# Reshaping a minibinder against a putative pre-16S rRNA nuclease

The target, a putative pre-16S rRNA nuclease: MQRKARRSRRHRLPTSRSGCVRVLAVDPGSRRVGLAVSDPTGTIAQPLATIPAEPRETLAERLAAMAKAKEAARIVVGLPRRMDGTFGPEAKAARDLADAIRHASGLPVELVDERLTTAAAERSLLAAGMRREKRRANIDRVAAALLLQSHLDSRRV

The starting design, a 78-residue minibinder: QSRHLSAKTVRDYTAMMEKFMDENEENDDVDEVMDRMFAKNLQFAQENGISSSQQRELLELLLPFVIRYLERQERRRQ

Folding the sequences together gives this model.
Amino acid sequence: MQRKARRSRRHRLPTSRSGCVRVLAVDPGSRRVGLAVSDPTGTIAQPLATIPAEPRETLAERLAAMAKAKEAARIVVGLPRRMDGTFGPEAKAARDLADAIRHASGLPVELVDERLTTAAAERSLLAAGMRREKRRANIDRVAAALLLQSHLDSRRV
Amino acid sequence: QSRHLSAKTVRDYTAMMEKFMDENEENDDVDEVMDRMFAKNLQFAQENGISSSQQRELLELLLPFVIRYLERQERRRQ
């Protein structure tokens, strides 16, 4: 059981921040994790960062710390698909990571299926041509933002 | 329908990003350029009242510019 990082004194700010529903998106990969974040109203997604997936044993805590630093109200984790559109071992790893993040952060975590997003299509095409990890890391940030934006769009009424 | 960007908005975004690419042609700091590019995207969305559904299309327009900059950096290292 991992010990959650303690909240800073700034989390004791007045509750005048009601209505802040910022969402952090986590797009897990085998070597890198792409991150995106929404605005405080949960409407507009923006690329944020890419962090190493390893060491795996600290990943959930590192992501929980990121969610805390960004004052996210909830987290979404992408369910990656293989190039043929099916779920594979990567999807199981994403489910396990979502559970670990939920435990480490105490925040709601939702899994988001990538099957109908343009992020999945763009990632598949780009993966075929990519040669450098830094190039992939920056593309991963945009892919995370596309995943998050599609999720935010699907939740609007 | 507010789900799609207008042709004018696409044209304005493209012109802005082309200018950004030119201004950063010699900037080798990949992380700085990426952060600035993403900030430009957000600023454009805010200034133009881009809806959530339109933001997805805007992010799709952003991606080719990201790739183009990164490919340019790869060629310079070779």

The site centred on a target helix running through Arg141, Val142, Ala145, Leu146 and Gln149, with the target's Thr43 to Pro47 segment alongside. The binder met this surface with its second and third helices. All structures and outcomes here came from computation, and none was measured in the laboratory.

## 1. L42I

The L42I swap, in the second helix, was predicted to leave binding about the same. Isoleucine rested against target Gln46 just as leucine had, suggesting that either hydrophobic shape could serve. The starting design remained the running best.

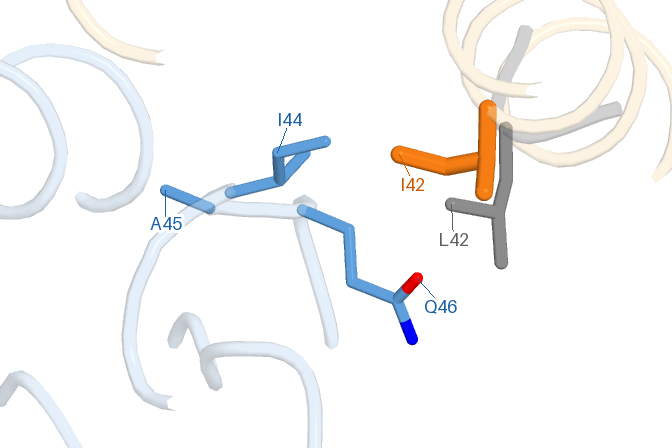
L42I beside target Ile44, Ala45 and Gln46, with the old side chain gray, the new one orange and target residues blue. Dashes in these pictures mark polar contacts in a single prediction; only those that persist from model to model count as bonds in the text.

## 2. S52G

S52G was predicted to strengthen binding and became the running best. At the start of the third helix, serine had touched target Thr43 and hydrogen-bonded to target Asp153. Glycine gave up those contacts and kept only the backbone hydrogen bond to target Gln149. Lost contacts did not explain a gain, though having no side chain may have let the helix sit more comfortably.

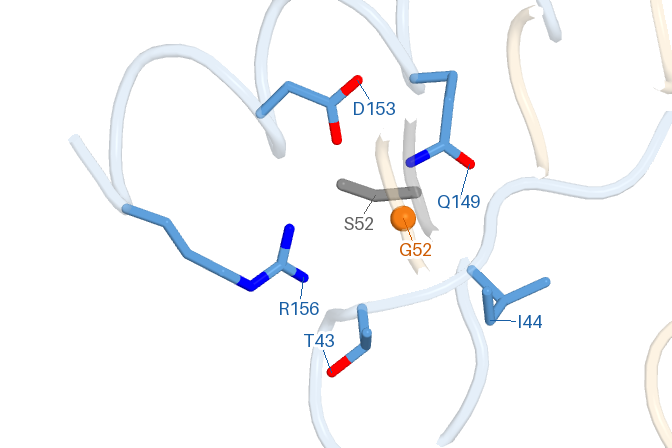
S52G with target Thr43, Gln149 and Asp153.

## 3. G52N

The G52N mutant was expected to be a much weaker binder. Asparagine only grazed target Thr43, Gln149 and Asp153, and the backbone hydrogen bond to Gln149 disappeared. Binder Gln55 also lost its bond to the backbone of target Ala45, as though the added bulk had displaced this end of the helix. Glycine stayed.

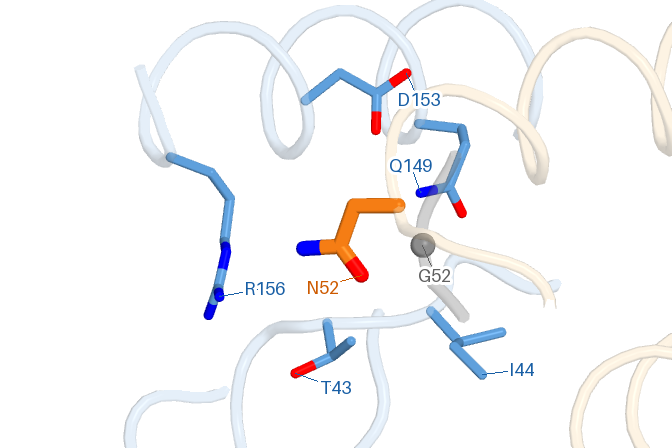
G52N among target Thr43, Gln149 and Asp153.

## 4. Q55N

For Q55N, a turn further along the third helix, the predicted effect was positive. Asparagine preserved glutamine's contacts with target Ile44 and Gln149 and its hydrogen bond to the backbone of target Ala45, while adding a hydrogen bond to Gln149. The shorter amide seemed well sized to bridge the two sides of the site, and it joined S52G in the running best.

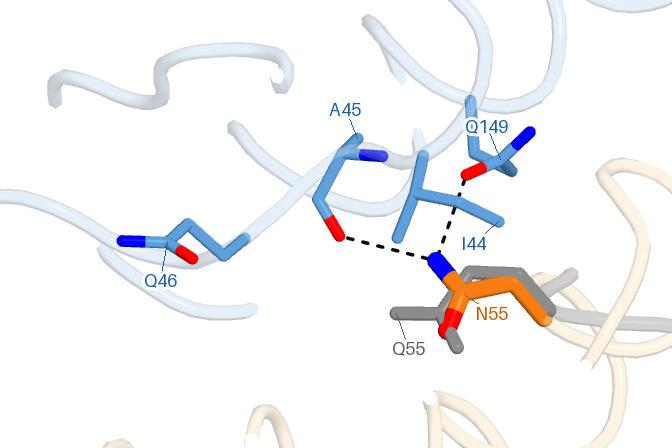
Q55N with target Ile44, Ala45 and Gln149.

## 5. D35I

The D35I swap was predicted to weaken binding and was dropped. From the second helix, aspartate had formed a salt bridge with target Arg141, whereas isoleucine found no lasting partner. Removing that charge pair was the likely cost.

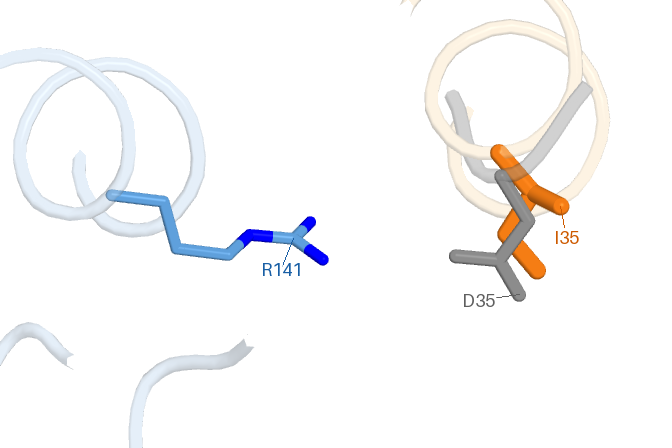
D35I and target Arg141.

## 6. L70W

With L70W, the design was expected to be a weaker binder, so leucine stayed. Late in the third helix, it had leaned on target Arg135, while tryptophan lay against target Met130 instead. Binder Leu63 and Val66 picked up contacts, but the salt bridge from binder Asp31 to target Lys134 was lost. The large ring may have shifted how the binder sat.

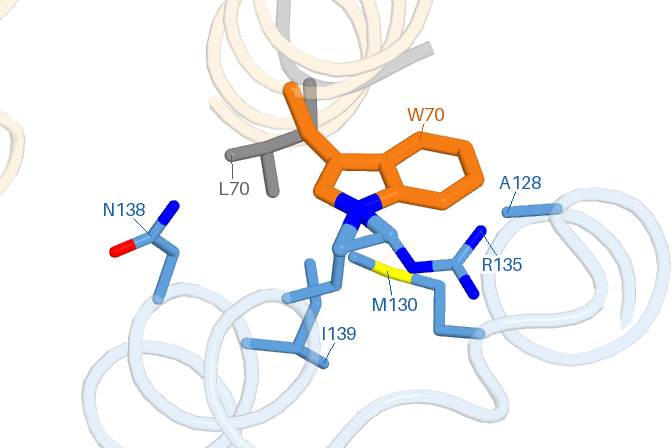
L70W near target Met130, Arg135 and Ile139.

## 7. F38V/L70W

The predicted effect of F38V/L70W was negative, and neither swap was kept. In the second helix, Phe38 had spanned target Pro47, Arg141 and Val142, but valine reached only Pro47. Binder Trp70 exchanged leucine's contact with target Arg135 for target Met130 and Asn138. Since L70W alone had already been unfavorable, the share due to valine remained uncertain.

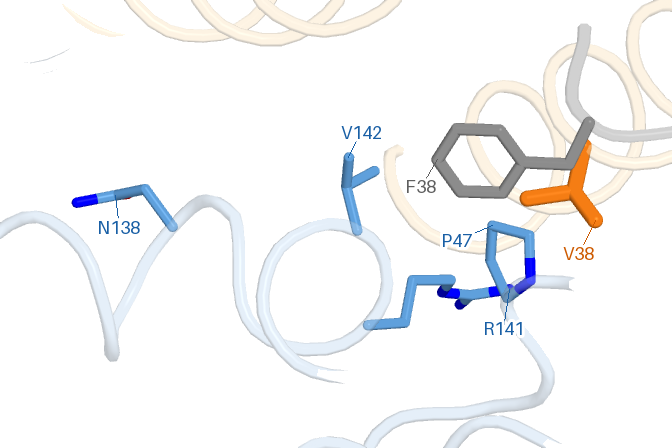
F38V with target Pro47, Arg141 and Val142.

## 8. N55I

N55I was predicted to weaken binding greatly and was set aside. Isoleucine still touched target Ile44 and Gln149, but the hydrogen bonds to target Ala45 and Gln149 were gone. A hydrocarbon of similar size apparently could not replace the amide's polar links.

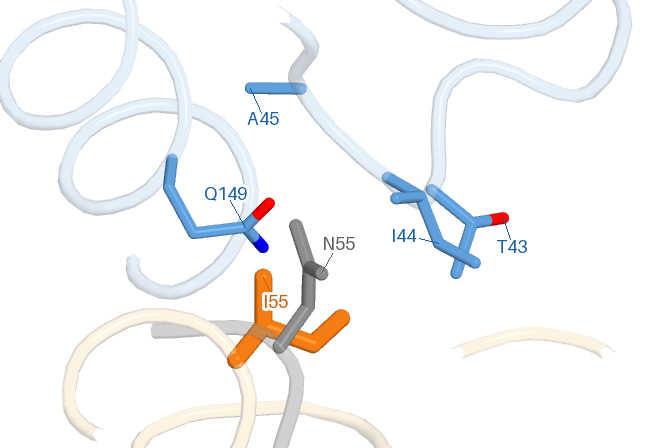
N55I beside target Ile44, Ala45 and Gln149.

## 9. F38M

The F38M mutant was expected to be a weaker binder, leaving phenylalanine in place. Methionine reached the same target residues, Pro47, Arg141 and Val142. Elsewhere, binder Leu62 and Leu70 gained contacts and binder Asp31 lost its salt bridge. The contacts gave no clear explanation, but a flat, rigid ring may have covered this patch better than a flexible chain.

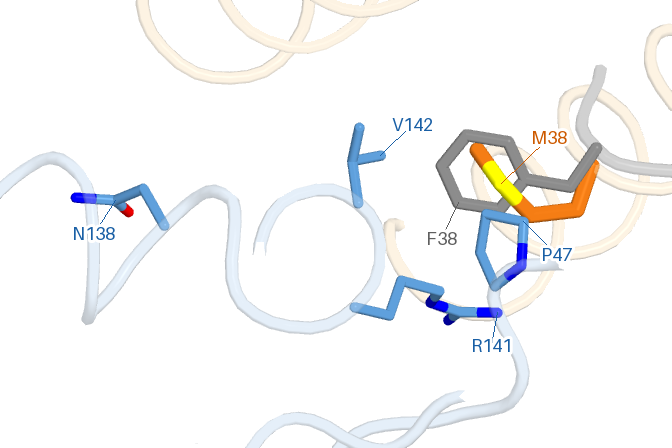
F38M among target Pro47, Arg141 and Val142.

## 10. N55Y

N55Y had a negative predicted effect and was not retained. Tyrosine kept the contacts with target Ile44 and Gln149 and the bond to the target's Ala45 backbone, but hydrogen-bonded to target Gln46 in place of Gln149. Binder Arg56 also settled against target Gln149 and Ser150. Keeping part of the polar bridge may explain why the setback was milder than with isoleucine.

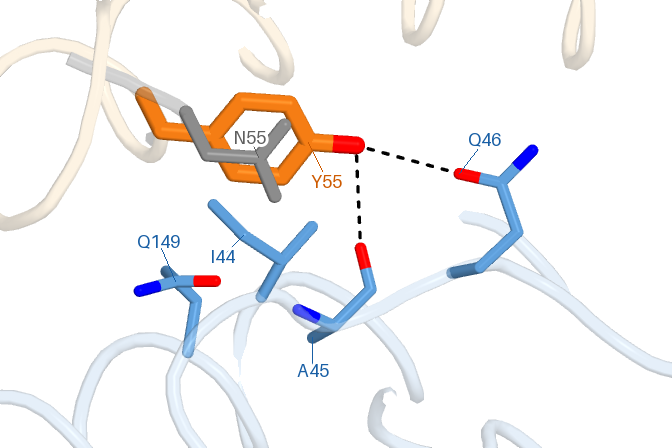
N55Y with target Ile44, Ala45, Gln46 and Gln149.

## 11. E60K

Reversing a charge in the third helix with E60K was predicted to weaken binding. Glutamate had only brushed target Thr118 and Leu146, while lysine reached target Glu122 and formed a salt bridge. The contacts did not account for the result, although exposed salt bridges often contribute little. Glutamate was kept.

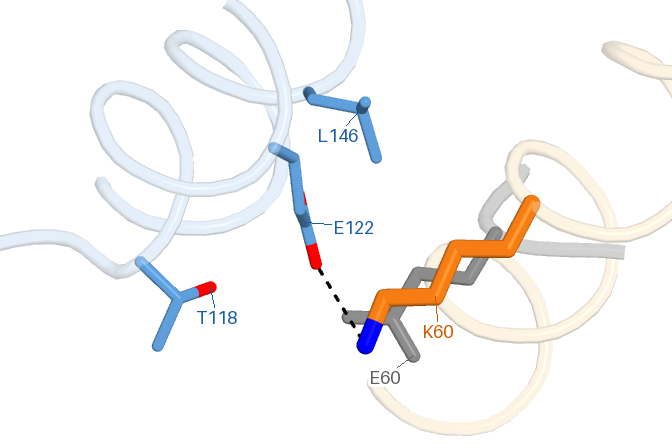
E60K near target Thr118, Glu122 and Leu146.

## 12. S51Y

For S51Y, in the loop before the third helix, the predicted effect was strongly negative, and serine stayed. It had scarcely met target Ile44, whereas tyrosine pressed against target Thr43. Binder Ser53 gained a backbone hydrogen bond to target Asp153, but binder Asn55 lost its contact with target Ile44. The ring may have crowded a closely fitted corner.

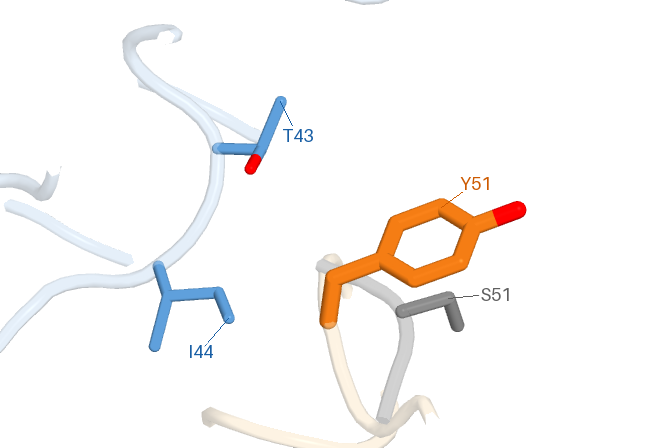
S51Y beside target Thr43 and Ile44.

## 13. G52A/L59F

The G52A/L59F mutant was expected to be a far weaker binder and was discarded. Alanine kept the backbone bond to target Gln149 and touched target Arg156. Further along the third helix, phenylalanine retained leucine's contacts with target Pro47, Ala145 and Leu146 and added Gln149. However, binder Asn55 lost its bond to the target's Ala45 backbone. Extra bulk may have pried that link apart, though neither swap could be blamed individually.

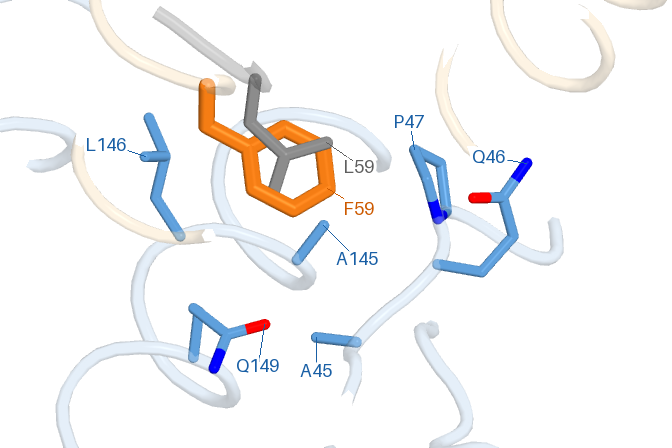
L59F among target Pro47, Ala145, Leu146 and Gln149.

## 14. L42T

L42T was predicted to weaken binding, so the running best was unchanged. Threonine stayed against target Gln46 and even added a hydrogen bond to it. Given that isoleucine had been tolerated, a larger hydrophobic surface seemed more valuable here than the new bond.

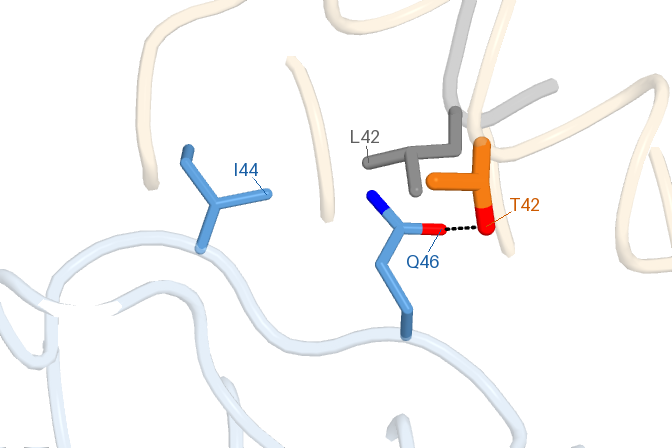
L42T with target Ile44 and Gln46.

## 15. N27A/R56F

The N27A/R56F mutant was expected to be a stronger binder, and both swaps entered the running best. Binder position 27, in a loop, had no persistent target contact before or after. In the third helix, Arg56 had only skimmed the surface, whereas phenylalanine lay against target Leu146, Gln149 and Ser150.

Further along, binder Ile67 met target Ile139 and binder Glu74 formed a salt bridge with target Arg136. Binder Asp31 lost its salt bridge, and binder Leu70 left target Arg135. The ring's fit was the most plausible cause of the gain, but neither swap was tested alone.

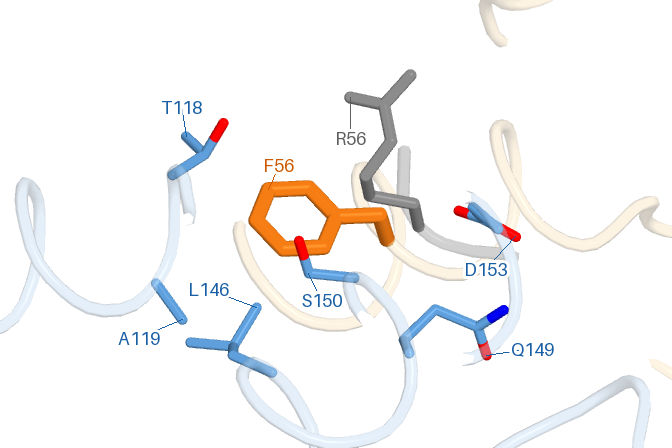
R56F with target Leu146, Gln149, Ser150 and Asp153.

## 16. S53E

The predicted effect of S53E was neutral, and the swap was not kept. Early in the third helix, serine had made only glancing contact with target Asp153. Glutamate formed a salt bridge with target Arg156 but also brought its negative charge against Asp153, so attraction and repulsion may have cancelled.

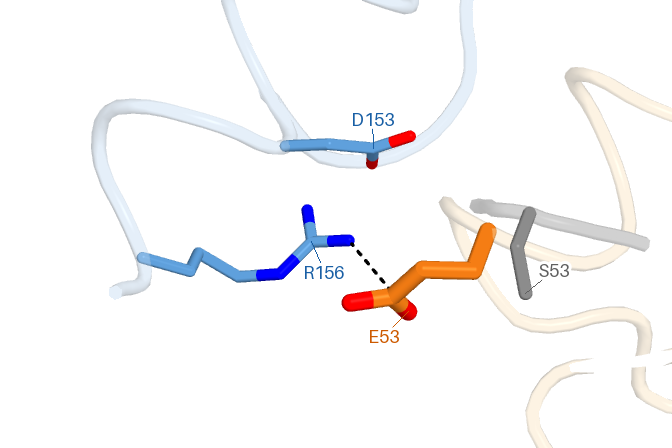
S53E beside target Asp153 and Arg156.

## The overall best and what the target wanted

The best design carried N27A/S52G/Q55N/R56F. Its interface was confidently modelled, and it was expected to be a much stronger binder than the starting design.

Its sequence: QSRHLSAKTVRDYTAMMEKFMDENEEADDVDEVMDRMFAKNLQFAQENGISGSQNFELLELLLPFVIRYLERQERRRQ

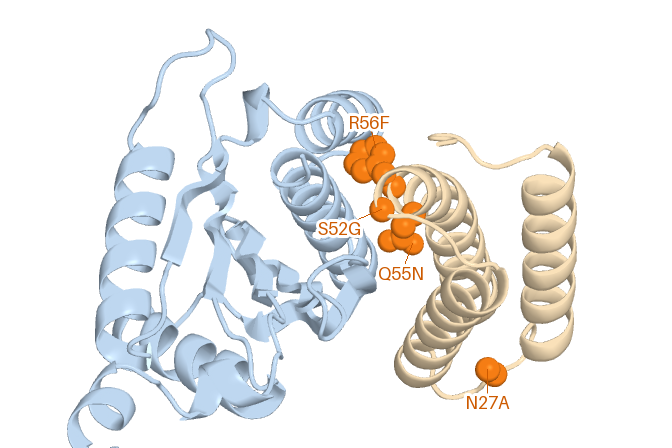
The final complex, with the target pale blue, the binder pale orange and the side chains changed by N27A/S52G/Q55N/R56F as orange spheres.

The predictions favored a close fit where the binder's third helix began: glycine at 52, and asparagine at 55 bridging the target's Ala45 backbone and Gln149. Around this polar anchor they favored hydrophobic side chains, with phenylalanine at 38, leucine or isoleucine at 42 and, tested only alongside N27A, phenylalanine at 56. Aspartate at 35 supplied a partner for target Arg141. Binder Leu59, Leu63, Ile67 and Leu70 continued the hydrophobic stripe along the target helix.

The predictions argued against bulk at binder positions 51 and 52, the G52A/L59F combination, replacing the amide at 55, threonine at 42, lysine at 60 and tryptophan at 70. An extra hydrogen bond or salt bridge was no guarantee of stronger predicted binding. Every large setback coincided with lost contacts at binder position 55, so the predictions favored, above all, keeping that anchor intact.